Side-chain changes in a minibinder against peptidyl-prolyl cis-trans isomerase C

The target was peptidyl-prolyl cis-trans isomerase C from Poriferisphaera corsica.

Target sequence: MARAVASHILVSTEAEALELKKEIDAGVSSFADLAKQKSQCPSGRAGGSLGEFGQGDMVPEFDAVVFGDIELGKVSEPVKTQFGYHLLIVEKRIG

Starting binder sequence: SMNNLLKKLRKFAKFVYEAFERGIKDDEVLKIIIKKMDLIFENPKSKYEANFVYFEIKTEFKKLGAKKLIEAVEKLHEKYKEKFKNQQ

Predicted starting complex, target first:
Amino acid sequence: MARAVASHILVSTEAEALELKKEIDAGVSSFADLAKQKSQCPSGRAGGSLGEFGQGDMVPEFDAVVFGDIELGKVSEPVKTQFGYHLLIVEKRIG
Amino acid sequence: SMNNLLKKLRKFAKFVYEAFERGIKDDEVLKIIIKKMDLIFENPKSKYEANFVYFEIKTEFKKLGAKKLIEAVEKLHEKYKEKFKNQQ
Repeated sequence: MARAVASHILVSTEAEALELKKEIDAGVSSFADLAKQKSQCPSGRAGGSLGEFGQGDMVPEFDAVVFGDIELGKVSEPVKTQFGYHLLIVEKRIG
Repeated sequence: SMNNLLKKLRKFAKFVYEAFERGIKDDEVLKIIIKKMDLIFENPKSKYEANFVYFEIKTEFKKLGAKKLIEAVEKLHEKYKEKFKNQQ
């Protein structure tokens, strides 16, 4: 069964997610620092880290990105879920 | 609503963090944390919401080195995974 290690930032709007992605891609801010400043989830204090989880554990939209072909360490486009808008980074895929 | 779940989750995480920051780690405080955590696990309406809550709380406990609380959240997660196994 496939597993991954990933981090996320959860914000309320797509516009906010896009703004944060631009900052990260431009090297102005780190993913971890923006997670601490902006994420609506407790994991933001840990730089957005969710640790290790299995394929199928998260909602389908999140799951599709994490176990898809996004380059490790690259910040995703905003991902809409029932929780809001996520930016994702996959550190590792296992299996 | 989902905003309500996130609000409860943030309140819980803050409570745990403040207790540990003050060095209040005795068994009575751990029992209170576990009781509050159990109430949060009543809110999710799907396995995906329950998994979301689980990973967010576990990440908090791991950062704090809270071994007993990690064990407790694992047990609650398994309990609530079984709850959703036979639904829709």

All structures and binding outcomes described here were predicted by computation, not measured.

1. The F52Y/E60R candidate had a far lower predicted affinity than the starting design, which remained the parent. In the binder's third helix, F52 had rested against target C41 and F83, and E60 had formed a salt bridge with target R45. The candidate could not be placed reliably. A buried hydroxyl or repulsion between arginines could have been responsible, but neither change was tested alone.

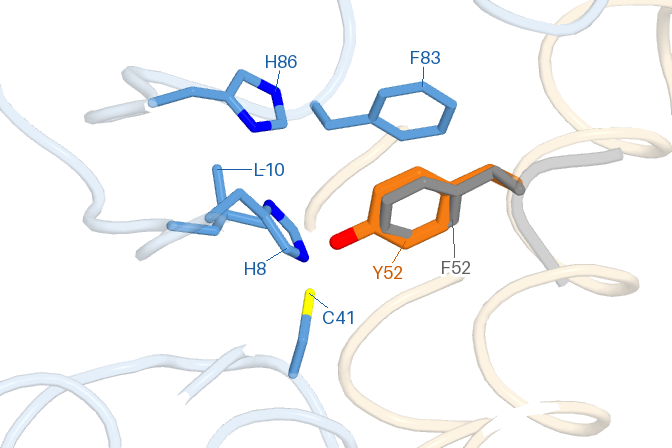
F52Y laid onto the parent's pose near target H8, L10, C41, F83 and H86, with the old side chain gray, the new one orange and target residues blue. Dashes in these pictures mark polar contacts in a single prediction; the description keeps to bonds found in a majority of the models.

2. Adding N51H to the binder was predicted to make binding far weaker. N51, in the third helix, had lain against target D57 and hydrogen-bonded to its backbone. With histidine, no dependable binding arrangement emerged, suggesting that the ring fitted poorly where the compact amide had sat.

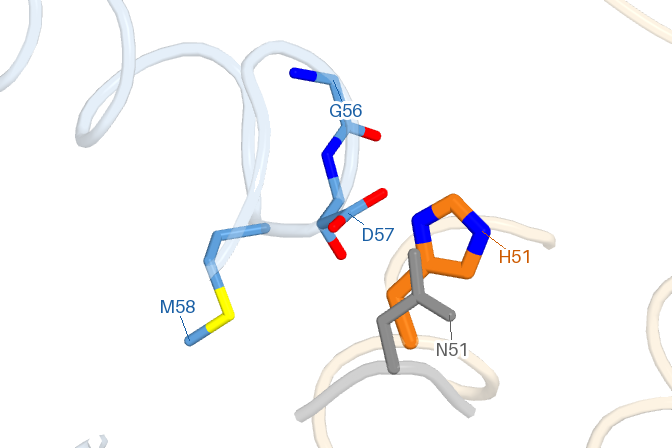
N51H beside target G56, D57 and M58.

3. The prediction for F55L was a probable gain in affinity, and this candidate became the parent. Leucine kept this third-helix position's contacts with target F53 and M58 but gave up D57. Elsewhere, binder N3 and L5 reached target F83 as binder M2 left it. The smaller hydrophobic side chain may have let the helices settle differently.

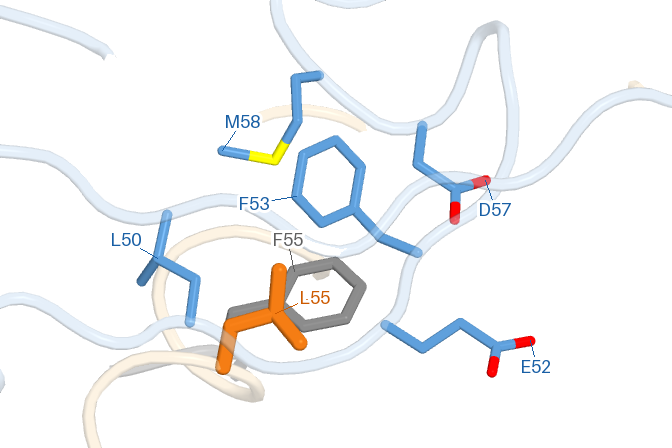
F55L among target L50, E52, F53, D57 and M58.

4. Predicted binding with L5I held about level, and the change was not kept. In the first helix, leucine had leaned on target F83, whereas isoleucine only grazed it, so close packing there seemed dispensable.

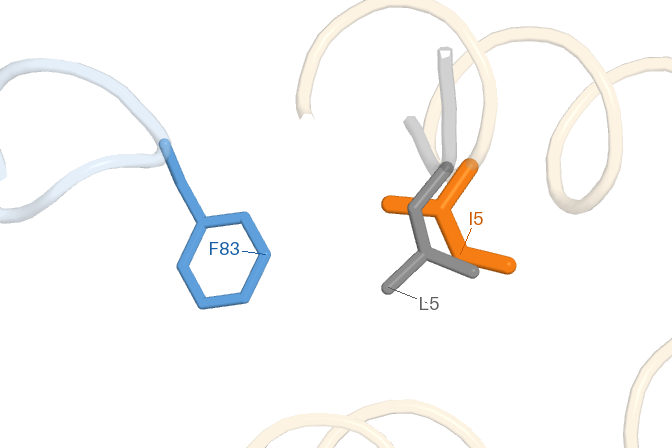
L5I beside target F83.

5. The K58R candidate's modelled affinity was higher than the parent's, and the change was carried forward. Lysine, in the third helix, had made no lasting contact, while arginine hydrogen-bonded to the backbone of target L50 and E52. Its broad guanidinium group probably suited the exposed carbonyls of this strand.

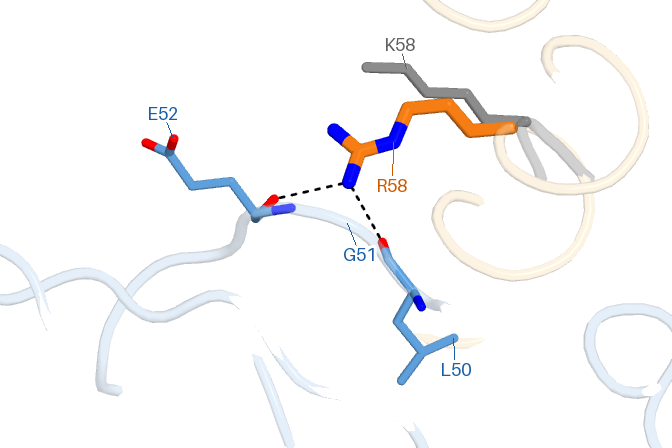
K58R beside target L50, G51 and E52.

6. Adding N3H, Y17A, T59S and E60A was expected to tighten binding, and all were retained. Loop position 3 still had no stable contact, and shortening Y17 in the first helix left only a glancing touch on target R45. In the third helix, S59 preserved threonine's contact with target S43 and its hydrogen bond to the target S49 backbone. E60 had by then been merely brushing target P42 and R45, so alanine sacrificed little. Smaller side chains may have eased the fit, although no single change could be credited.

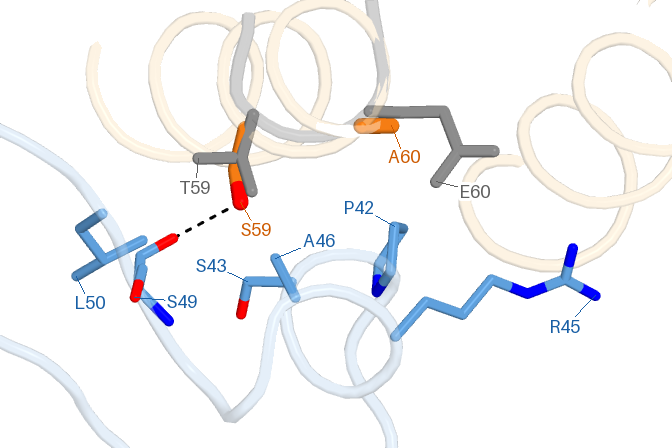
T59S and E60A near target P42, S43, R45, A46, S49 and L50.

7. For N4P with A50V, the prediction was a gain in affinity, and the pair entered the parent. Neither position, in the first and third helices respectively, engaged the target before or after. Binder H3, however, replaced M2 against target Q82 and F83, and M2 moved to target Q40. The benefit was presumably indirect, perhaps from proline shaping the start of the helix.

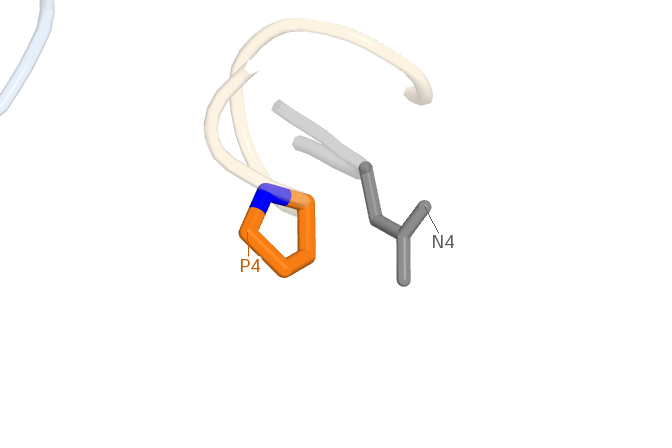
N4P, with no target residue near enough to be drawn.

8. Computed binding with R10K was essentially unchanged, and arginine stayed. Lysine kept this first-helix position against target Q40 but lost the hydrogen bond to its backbone, which therefore appeared to contribute little.

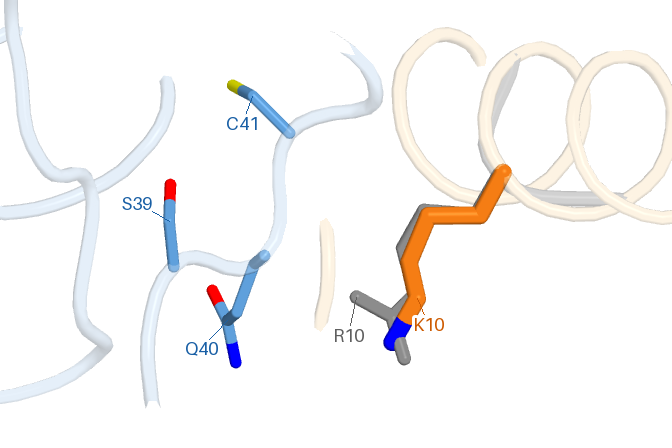
R10K beside target S39, Q40 and C41.

9. The H3N candidate roughly matched the parent in predicted affinity and was not adopted. Restoring asparagine in the loop preserved contact with target F83 but not Q82. Histidine thus seemed unnecessary, at least in this background.

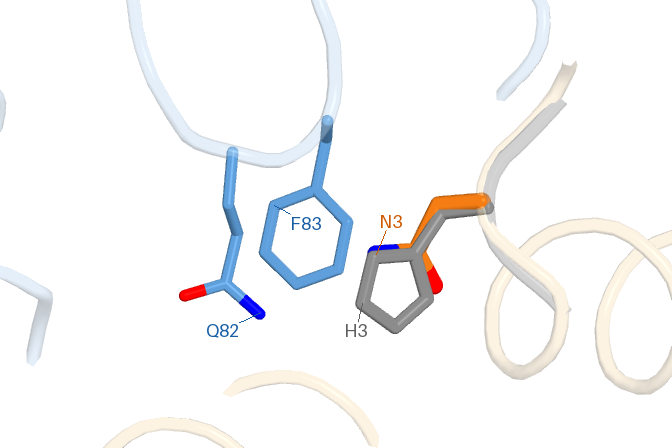
H3N beside target Q82 and F83.

10. Adding K47L, Y48M, E49S and R58F to the third helix was predicted to weaken binding greatly. K47 had only skimmed target G56 and D57, but Y48 had covered target M58, V59 and P60. E49 had hydrogen-bonded to target Q82, and R58 to the target's strand backbone. Phenylalanine could not supply arginine's bonds, but without a trustworthy model of the complex the cause remained uncertain. The set was discarded.

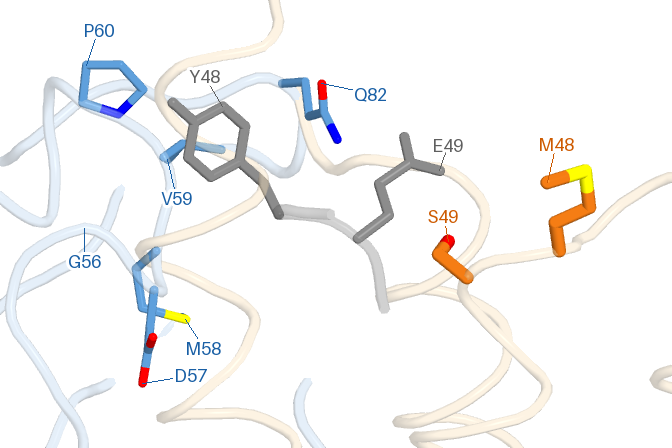
Y48M and E49S laid onto the parent's pose near target G56, D57, M58, V59, P60 and Q82.

11. The prediction for E49Y was a probable loss in affinity, so glutamate remained. Tyrosine still hydrogen-bonded to target Q82 and added packing against Q82 and F83, while binder A17 lost contact with target R45. The local contacts did not explain the loss.

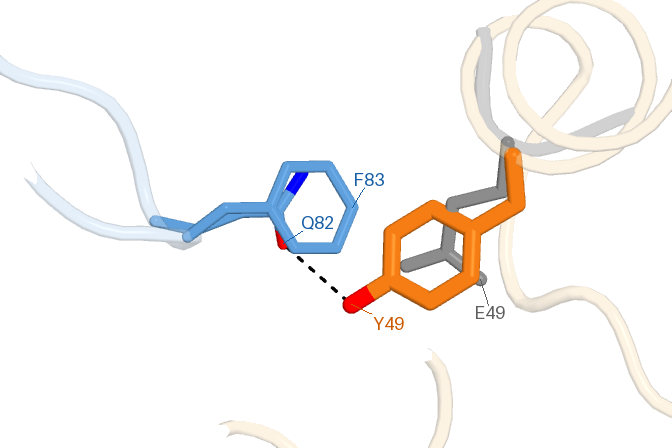
E49Y beside target Q82 and F83.

12. Modelled binding with Y48P and E49S worsened, and the parent stood. Serine maintained the hydrogen bond to target Q82, but proline abandoned tyrosine's contacts with target M58, V59 and P60. Uncovering that hydrophobic patch was the likelier cause, though the changes were not separated.

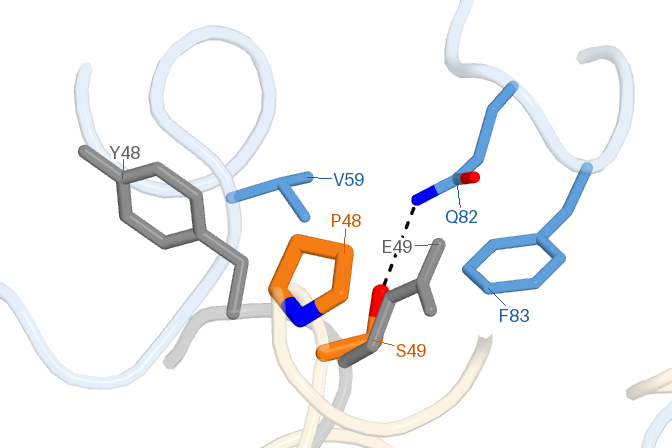
Y48P and E49S near target V59, Q82 and F83, with the parent laid onto the candidate's pose.

13. The candidate combining L9M, R10E, N51S and E56I had a far lower predicted affinity and was rejected. In the first helix, M9 loosened contact with target P42, and E10 traded target Q40 for a salt bridge with target R45. In the third, S51 kept the bond to the target D57 backbone. I56 still touched target C41 and P42 but lacked glutamate's hydrogen bonds to target H8 and S43. Losing that polar network was a plausible, unproven cause.

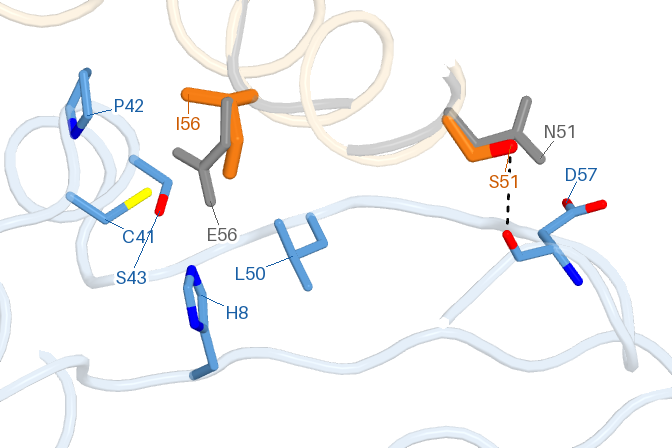
E56I and N51S near target H8, C41, P42, S43, L50 and D57.

14. Adding L6V was expected to make no real difference to binding, and leucine was retained. From the first helix, valine still reached target L10 and Q40 and exchanged target C41 for F83. Either aliphatic side chain seemed adequate.

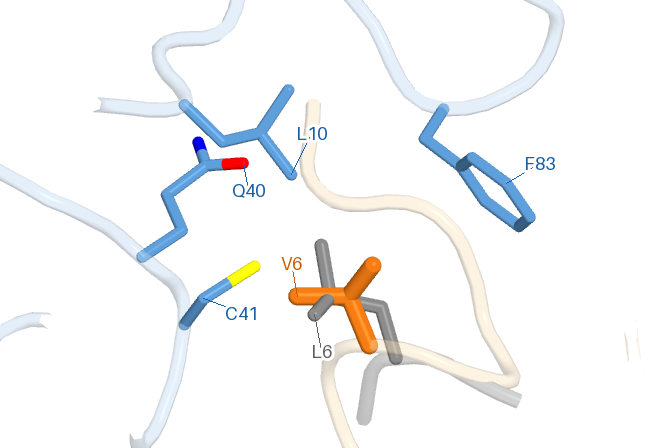
L6V among target L10, Q40, C41 and F83.

15. For Y48W with S59F, the prediction was a large loss in affinity, and neither was kept. Tryptophan stayed on target M58 and V59 but shifted from P60 to D57. Phenylalanine met target A46, S49 and G51, giving up serine's contact with target S43 and its bond to the target S49 backbone. Either enlargement could have disturbed the fit.

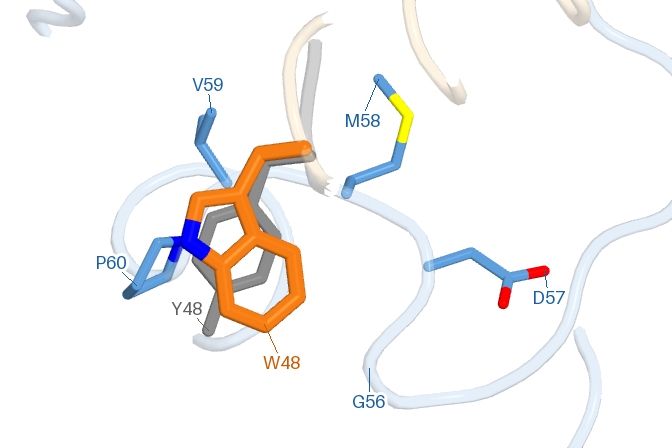
Y48W beside target G56, D57, M58, V59 and P60.

16. Predicted binding with A17S held, and the parent was unchanged. Alanine had rested against target R45, which serine touched only lightly. This first-helix contact appeared to matter little.

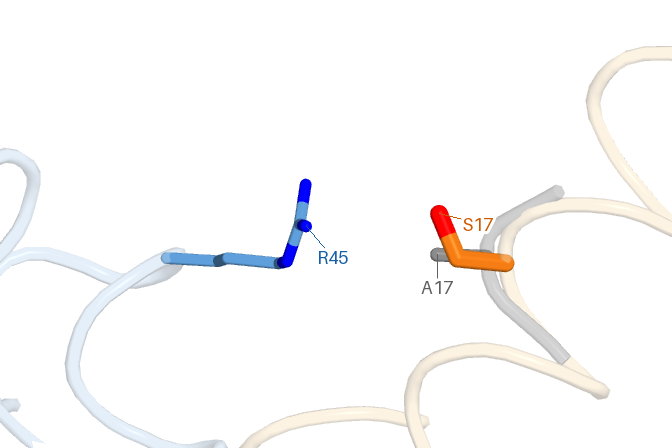
A17S beside target R45.

17. The M2Y/S59Y candidate's computed affinity was far below the parent's. In the loop, Y2 lost methionine's contact with target Q40. Y59 lay against target S49 and G51 without serine's backbone hydrogen bond. The resemblance to S59F suggested that position 59 tolerated aromatic rings poorly, although each ring had arrived with another change.

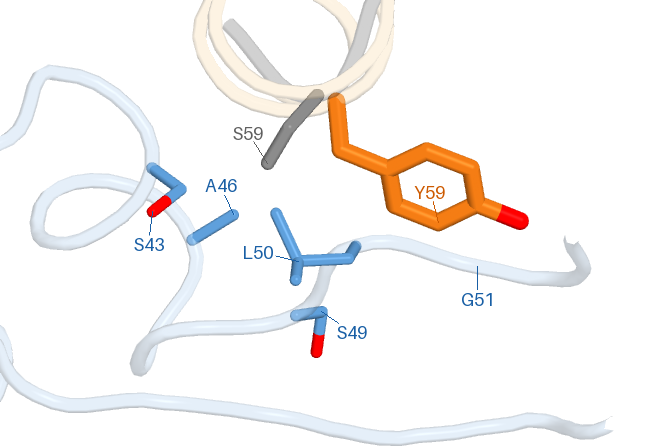
S59Y near target S43, A46, S49, L50 and G51.

The best design was candidate 7, carrying N3H, N4P, Y17A, A50V, F55L, K58R, T59S and E60A. It was predicted to bind far better than the starting design, with a confidently modelled interface.

Final binder sequence: SMHPLLKKLRKFAKFVAEAFERGIKDDEVLKIIIKKMDLIFENPKSKYEVNFVYLEIRSAFKKLGAKKLIEAVEKLHEKYKEKFKNQQ

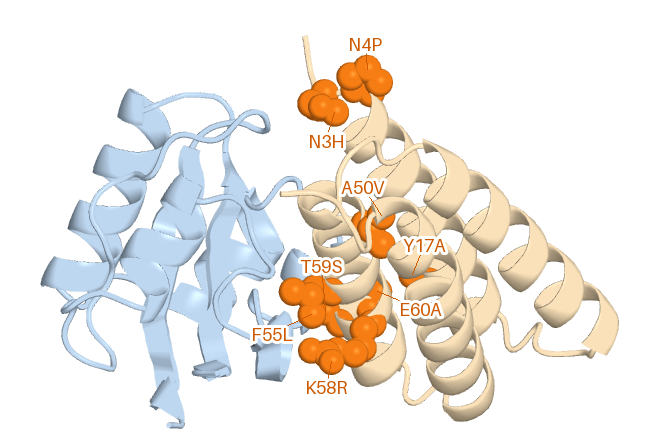
The final complex, with the target pale blue, the binder pale orange and side chains that differ from the start as orange spheres.

The predictions favored an interface carried mainly by the binder's third helix. Its hydrophobic contacts came from Y48 over target M58, V59 and P60, from F52 against target C41 and F83, and from leucine, in preference to phenylalanine, at 55 against target F53 and M58. Its polar side chains often bound the target's backbone: N51 at target D57, R58 at target L50 and E52, and a small hydroxyl residue at 59 at target S49. Binder E56 bonded to target H8 and S43, and binder E49 to target Q82. The first helix was more permissive, accepting conservative changes at 5, 6, 10 and 17.

The predictions disfavored histidine at 51 and tyrosine at 49. On the weaker evidence of combined changes, they also argued against aromatic rings at 59, replacing Y48, removing the hydrogen-bonding groups at 56 or 58, and pairing tyrosine at 52 with arginine at 60.